Client: The target is a PUM-HD domain-containing protein from Sesamum: MLVDECEGPQLDSLVGRILSRGKYFLSAAFAKKGAISIIKLIRKVKKSSPHAMAMTTVLSTRFMDIMTHPTTRDVILQCLILFPRQPNEVLYEKVILHFHDLAIDEVGCGSLIYCIALIGGDQRVRLLDQIADVSDFLLYDPYGNYVVQNLLGLNNESAAK
The starting minibinder is: SKPLRSLKTLLELFLELFESIKDASPKDENPKFEKIIKELEEVLAEIKKVLDGNPSEEEEKKAYKKYKKKFKKIIKLADKI

This is the structural model for those sequences.
């Protein structure tokens, strides 16, 4: 990186400044045009681990509000798709913590199904074990049954070879 | 040639973002965001004028350095939020 008078870190520092003002960042995420702008920012910073981690950390503070919102959920979903595993670990911990509340929510059940498709490693094992532990309850819920059916479809594909 | 165009794209993204923050913020906070937005609009208008003039590679590099320096003012305004 060539640095003249305006150090390259200064361009990156505006992103960091916005993210350190998490209140304003989150307020923008719930605005229609704000969510679109934030998704563009995600694409710009996806290779920068410090910005990706800062962004997922901020988003995790309003995790349930975002993942149960019909349009703002796309902000977290794009992080999960575009960022490496490490920045996303904080979001997947929130999925594991809140999976039941997601599963029984009209919007959240779709968000959870998307997370199940993307989650890996030990976090996947932990999530699936916990869902299985409450699957009988979820089957009777109007939205939770979709989550269980999704998991049953995955298990049948694995069993079929 | 691509540094100036990359800077323009980045400033356009920040303009969109600060407009969204302003619209989502209480009105008594608007003046701080409006000041940042105005500075972004002015720099973007000047960059557009340069790019519309079919600049040489040297002219683009010179403009990039000039507008990178002006970006420091925007960062200082953002520090006050």
């Amino acid at each position: 990186m060539l640095v003249d008078e305006c150090e390259g870190p200064q361009l990156d520092s505006l992103v960091g400044r916005i993210l350190s003002r998490g209140k304003y960042f989150l307020s923008a995420a719930f605005a229609k045009k704000g969510a679109i702008s934030i998704i563009k920012l995600i694409r710009k910073v996806k290779k920068s681990s410090p910005h990706a981690m800062a962004m997922t950390t901020v988003l995790s503070t309003r995790f349930m509000d975002i993942m149960t919102h019909p349009t703002t959920r796309d902000v977290i979903l794009q992080c999960l798709i575009l960022f490496p595993r490490q920045p996303n670990e904080v979001l997947y911990e929130k999925v594991i913590l809140h999976f039941h509340d997601l599963a029984i929510d009209e919007v959240g059940c779709g968000s959870l199904i998307y997370c199940i498709a993307l989650i890996g490693g030990d976090q996947r094992v932990r999530l699936l074990d916990q869902i299985a532990d409450v699957s009988d309850f979820l089957l009777y819920d109007p939205y939770g049954n979709y989550v269980v059916q999704n998991l049953l479809g995955l298990n049948n594909e694995s069993a079929a070879k | 040639s691509k540094p100036l165009r990359s800077l323009k794209t980045l400033l356009e993204l920040f303009l969109e973002l600060f407009e969204s923050i302003k619209d989502a913020s209480p009105k008594d906070e608007n003046p701080k965001f409006e000041k940042i937005i105005k500075e972004l609009e002015e720099v973007l208008a000047e960059i557009k004028k340069v790019l519309d003039g079919n600049p040489s590679e040297e002219e683009e590099k010179k403009a990039y350095k000039k507008y990178k320096k002006k970006f420091k003012k925007i960062i200082k305004l953002a520090d006050k939020i």

Consultant: All structures and binding outcomes here are computed predictions, and none has been measured.

Client: The first mutant is F14V/K72E. The binder's Phe14 lies against the target's Leu14, Val15 and Ile18, while Lys72 has no steady partner.

Consultant: Predicted affinity decreases, so the starting design remains the baseline. The binder shifts, Val14 reaches only Ile18, and Glu72 meets target Leu14. Valine may be too small to cover this hydrophobic patch.

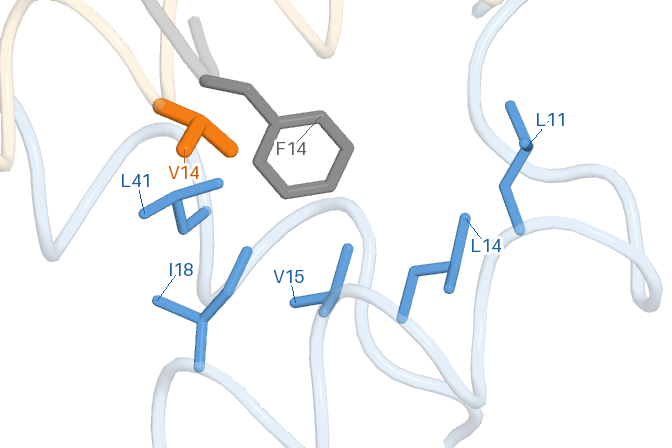
F14V beside target Leu14, Val15 and Ile18, with the old side chain gray, the new one orange and target residues blue. Here and below, any dashes link polar atoms that lie close in one sampled model; the discussion ignores those that don't recur across predictions.

Client: What about E16V/I21M? On the binder's first helix, Glu16 forms a salt bridge with target Lys40, and Ile21 rests against target Tyr24.

Consultant: Predicted affinity increases, and this becomes the baseline. Val16 gives up the salt bridge for target Lys33 and Ser37, while Met21 stays with Tyr24. Nonpolar contact may be worth more here than the charge pair, though either edit could be responsible.

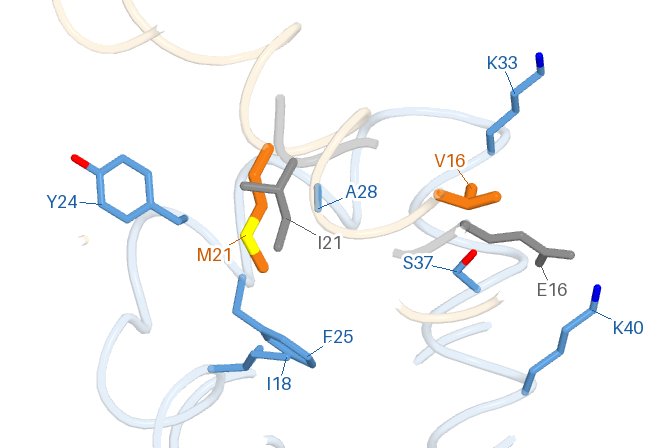
I21M and E16V near target Tyr24, Lys33, Ser37 and Lys40.

Client: And L7Y/L17F? Leu7 grazes target Glu7, and Leu17 nestles against target Ile18 and Ile38.

Consultant: There is a large decrease in predicted affinity. Tyr7 finds no steady partner, while Phe17 adds target Phe25 and Ala28. Despite the extra contacts, the ring may crowd a space suited to leucine.

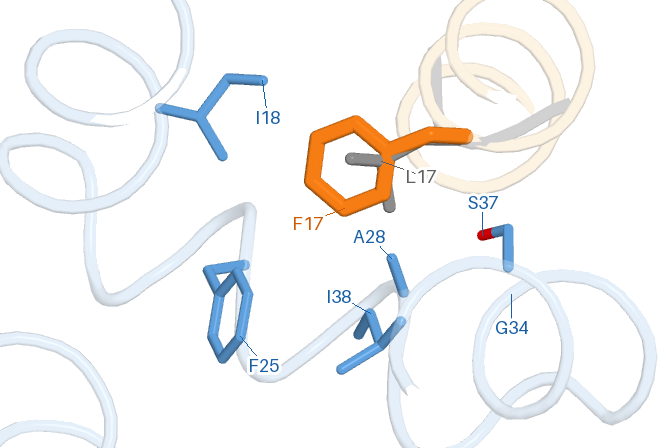
L17F among target Ile18, Phe25, Ala28 and Ile38.

Client: Next is V16P/Y64E. Val16 contacts target Lys33 and Ser37, and Tyr64, on the third helix, meets target Glu7.

Consultant: Predicted affinity decreases. Pro16 only brushes Ser37, and Glu64 has no lasting contact. Proline probably disturbs the helix, and glutamate may be unwelcome near acidic Glu7.

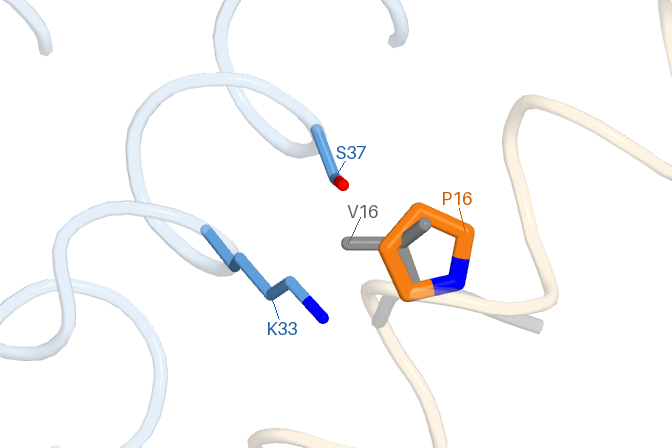
V16P beside target Lys33 and Ser37.

Client: How does L10I/F18L fare? Leu10 touches target Leu11 and Lys44, and Phe18 touches target Ile18.

Consultant: It decreases predicted affinity sharply. Ile10 keeps Leu11 but trades Lys44 for Glu7, and Leu18 loses steady contact. Both edits preserve hydrophobicity, so shape and reach probably matter too.

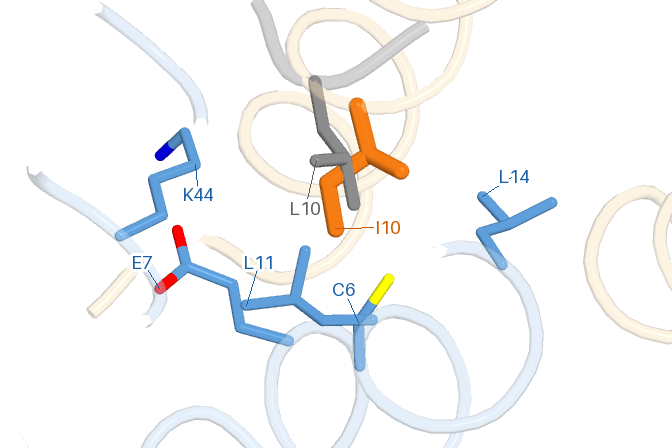
L10I near target Glu7, Leu11 and Lys44.

Client: What of S6E/K68V? Ser6 skims target Glu7, and Lys68 lies along target Gln10.

Consultant: Predicted affinity is about the same, and the baseline stays. Glu6 has no stable partner, and Val68 lightly touches target Cys6 and Gln10. Lysine's charge seems dispensable here.

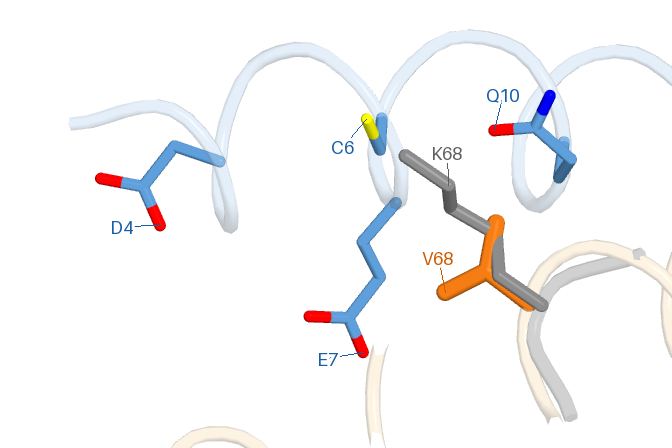
K68V near target Cys6 and Gln10.

Client: Then L17F/A78E? Leu17 sits against target Ile18 and Ile38, and Ala78 just reaches target Leu14 and Arg21.

Consultant: Predicted affinity decreases steeply. The binder cannot be placed reliably, so contacts offer no explanation. Phe17 is a suspect again, but Glu78 could contribute.

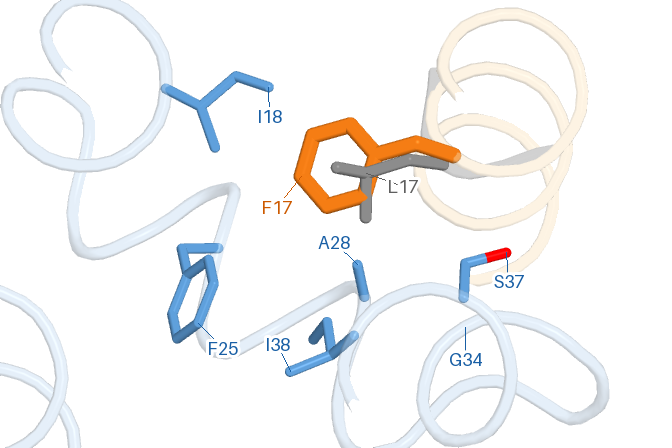
L17F with target Ile18, Phe25 and Ile38.

Client: And L17I/I75V? Leu17 has those same two target isoleucines, while Ile75 spans target Gln10, Leu14 and Arg17.

Consultant: This leaves predicted affinity essentially unchanged, and neither edit is kept. Ile17 contacts target Ser37 and Ile38, and Val75 retains only Gln10. Position 17 apparently accepts another aliphatic residue of leucine's size, and 75 can manage with less bulk.

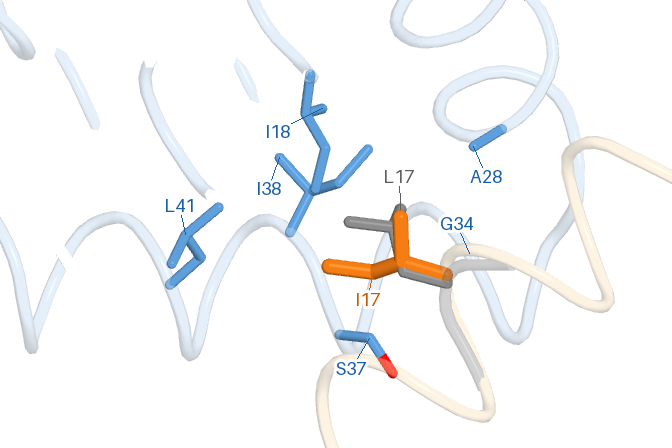
L17I beside target Ile18, Ser37 and Ile38.

Client: What happens with F14L/F71V? Phe14 now covers target Leu11, Leu14, Val15, Ile18 and Leu41. Phe71 touches target Gln10 and Leu14.

Consultant: Predicted affinity holds roughly level, so the baseline stands. The binder's Leu14 touches target Leu14 and Ile18, and Val71 touches target Leu11 and Leu14. Neither ring seems essential, and leucine may offer reach that valine lacked at 14.

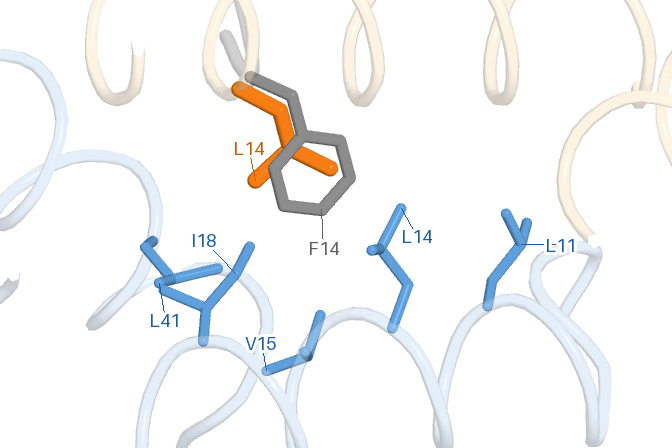
F14L among target Leu11, Leu14, Ile18 and Leu41.

Client: How about A78G/I81V? Ala78 grazes target Leu14 and Arg21, and Ile81, the binder's last residue, leans on target Tyr24.

Consultant: The result is a decrease in predicted affinity. Gly78 skims target Leu14 and Arg17. Val81 makes a backbone hydrogen bond to Arg21 but loses Tyr24. That loss could matter, as could glycine loosening the helix.

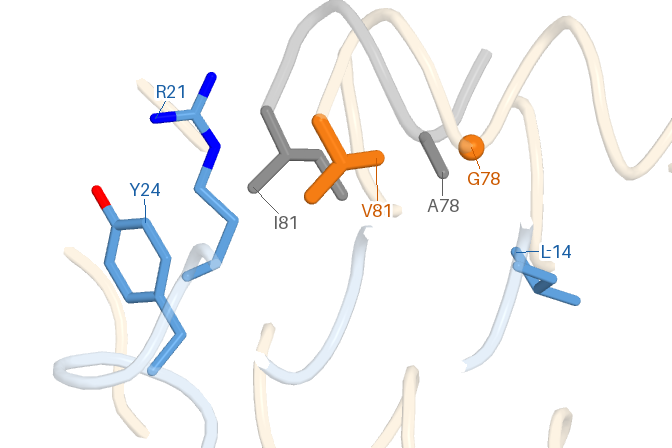
I81V and A78G near target Leu14, Arg21 and Tyr24.

Client: Next comes K68L/I75A. Both residues contact target Gln10, and Ile75 also reaches target Leu14 and Arg17.

Consultant: Predicted affinity increases, and both edits join the baseline. Leu68 lies against target Cys6 and Gln10, while Ala75 only brushes Gln10, Ser13 and Leu14. Leucine's nonpolar reach may help, or alanine may let the third helix settle better.

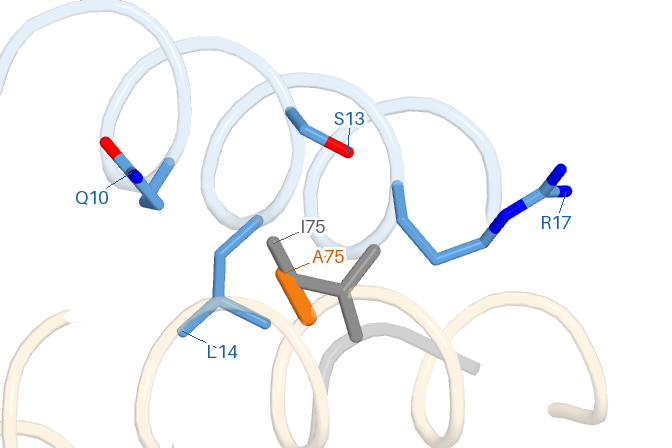
I75A facing target Gln10, Ser13, Leu14 and Arg17.

Client: And L10Q/K72I? Leu10 rests on target Leu11, and Lys72 on target Gln10.

Consultant: Predicted affinity decreases greatly. Gln10 of the binder hydrogen-bonds to target Glu7 and leaves Leu11, while Ile72 hardly reaches target Gln10. With the L10I mutant, this suggests that position 10 prefers leucine, although neither edit comes alone.

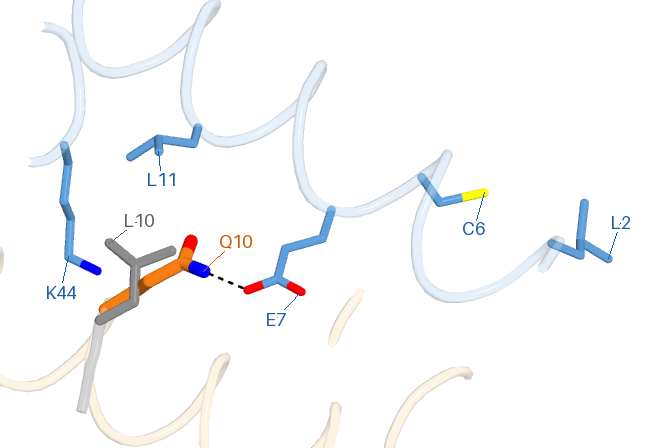
L10Q near target Glu7 and Leu11.

Client: What about S6N/L13I? Ser6 currently has no steady partner, and Leu13 contacts target Lys40 and Leu41.

Consultant: Predicted affinity hardly moves, and the baseline is retained. Asn6 grazes target Glu7. Ile13 keeps Lys40, loses Leu41 and gains a backbone hydrogen bond to target Ser37, possibly an even trade.

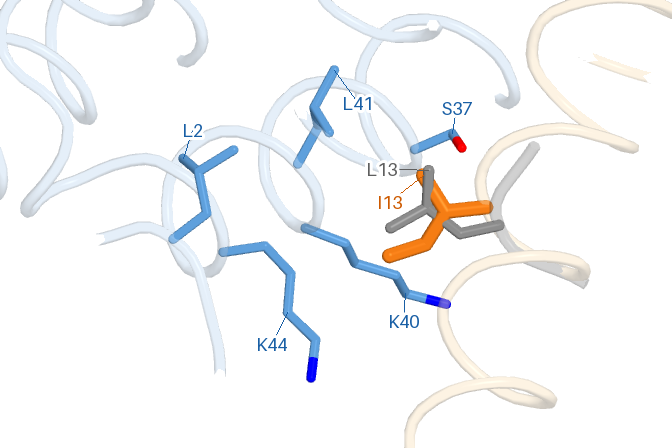
L13I beside target Ser37, Lys40 and Leu41.

Client: Then L17F/Y64A? Leu17 meets target Ile18 and Ile38, and Tyr64 now touches target Cys6.

Consultant: The decrease in predicted affinity is large. Phe17 again adds target Phe25 and Ala28, and Ala64 loses contact. Three mutants with different companion edits now point toward phenylalanine fitting poorly at 17.

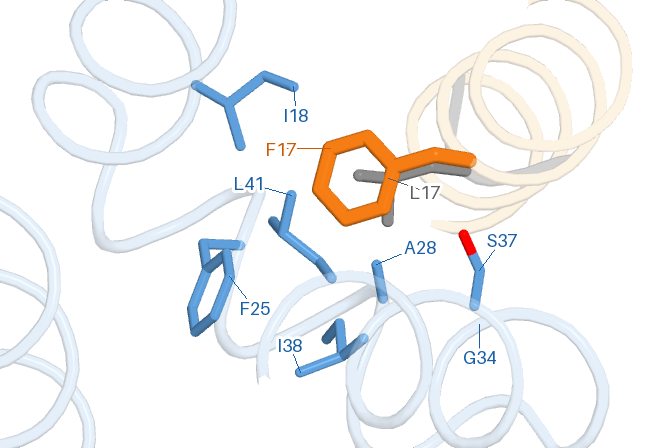
L17F surrounded by target Ile18, Phe25, Ala28 and Ile38.

Client: How does P3R/I81V do? Pro3 has no stable contact. Ile81 touches target Tyr24, and its backbone hydrogen-bonds to target Arg21.

Consultant: Predicted affinity decreases sharply. Arg3 finds no partner, and Val81 keeps the hydrogen bond but again loses Tyr24. Isoleucine's extra carbon probably matters, though the contacts don't explain so large a drop.

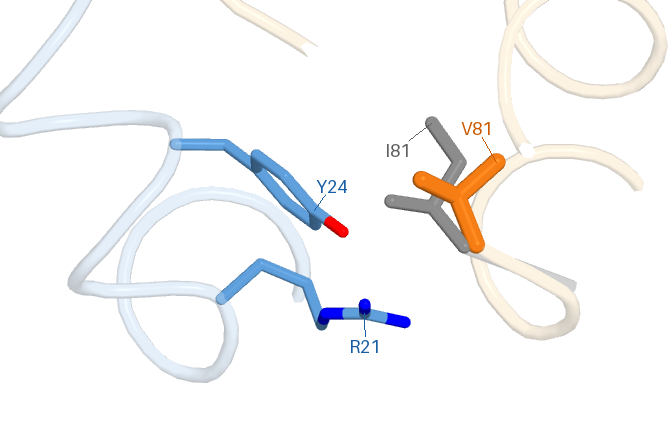
I81V near target Arg21 and Tyr24.

Client: And L17S/F71M? Leu17 adjoins target Ile18 and Ile38, while Phe71 covers target Gln10, Leu11 and Leu14.

Consultant: This brings a steep decrease in predicted affinity. Ser17 abandons both isoleucines for a hydrogen bond to target Ser37, and Met71 loses Leu11. Since valine seems tolerated at 71, the likelier cause is lost hydrophobic contact at 17.

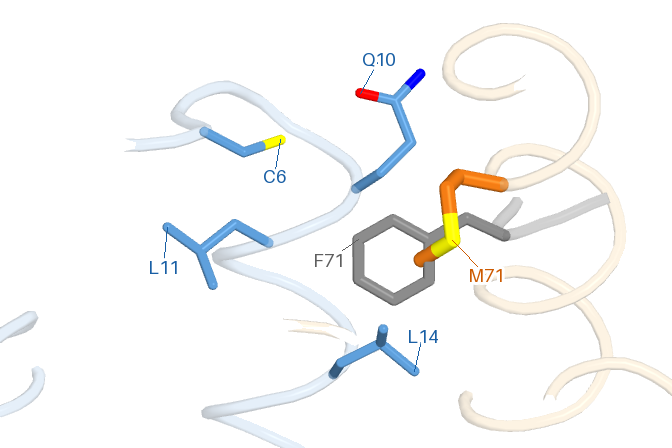
F71M beside target Gln10, Leu11 and Leu14.

Client: What of L13F/A75G? Leu13 lies against target Lys40 and Leu41, and Ala75 skims target Gln10, Ser13 and Leu14.

Consultant: Predicted affinity decreases by a wide margin. Phe13 keeps Lys40 and makes a backbone hydrogen bond to target Ser37, while Gly75 only grazes Leu14. Isoleucine makes the same contacts at 13, so the ring's bulk or glycine's weak helix-forming tendency may be responsible.

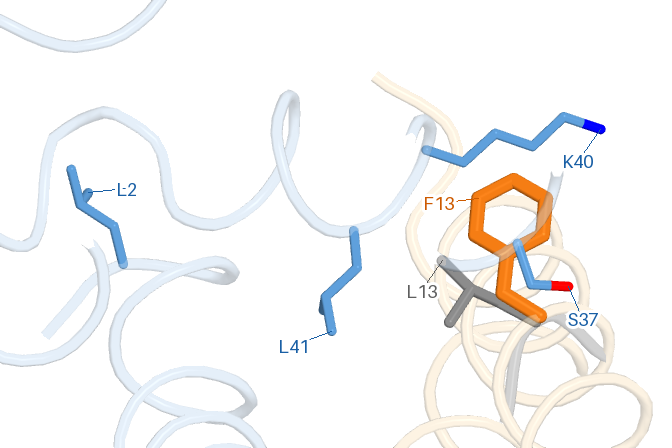
L13F near target Ser37, Lys40 and Leu41.

Client: And L13I/D79Q? Leu13 contacts target Lys40 and Leu41, and Asp79 now only brushes target Arg17.

Consultant: Predicted affinity increases, making this the baseline. Ile13 touches target Lys40 and Lys44, with a backbone hydrogen bond to Ser37. Gln79 lies along Arg17 and hydrogen-bonds to both the side chain and backbone of target Ser13. L13I with S6N makes little difference, so glutamine's longer polar reach is the likelier source of the gain.

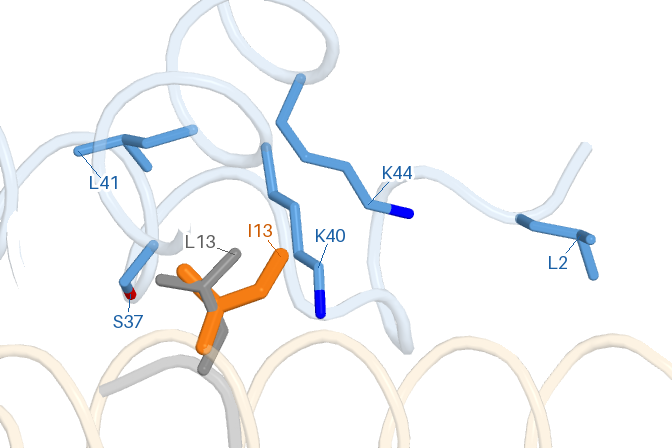
L13I with target Ser37, Lys40 and Lys44.

Client: Which design is best overall?

Consultant: That last one, with L13I/E16V/I21M/K68L/I75A/D79Q. Its modelled interface is confident, and its predicted affinity is far above the start's. Its sequence is: SKPLRSLKTLLEIFLVLFESMKDASPKDENPKFEKIIKELEEVLAEIKKVLDGNPSEEEEKKAYKKYLKKFKKIAKLAQKI

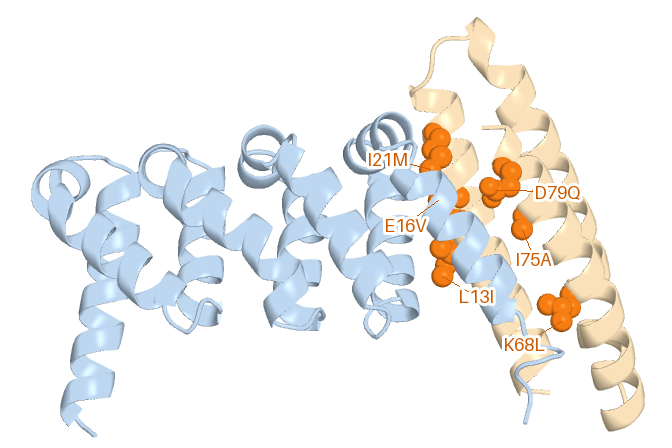
The whole final complex, with the target pale blue, the binder pale orange and side chains that differ from the start as orange spheres.

Client: What does this target want from a binder?

Consultant: The predictions favor hydrophobic cover for target Leu11, Leu14, Ile18 and Ile38, chiefly from the binder's first helix. That means leucine at 10, phenylalanine or leucine at 14, leucine or isoleucine at 17, and phenylalanine at 18, supported by a hydrophobic residue at 71. Alongside, they favor leucine or isoleucine at 13 against target Lys40, valine at 16 by Lys33, and Met21 and Ile81 against Tyr24.

On the third helix, they favor Tyr64 and Leu68 near target Cys6, a small alanine at 75, and glutamine at 79 to reach target Ser13.

They disfavor aromatic or small polar residues at 17, a polar residue at 10, valine at 14 or 81, and proline or glycine within the contacting helices. Because every mutant pairs two edits, each of these preferences remains an inference.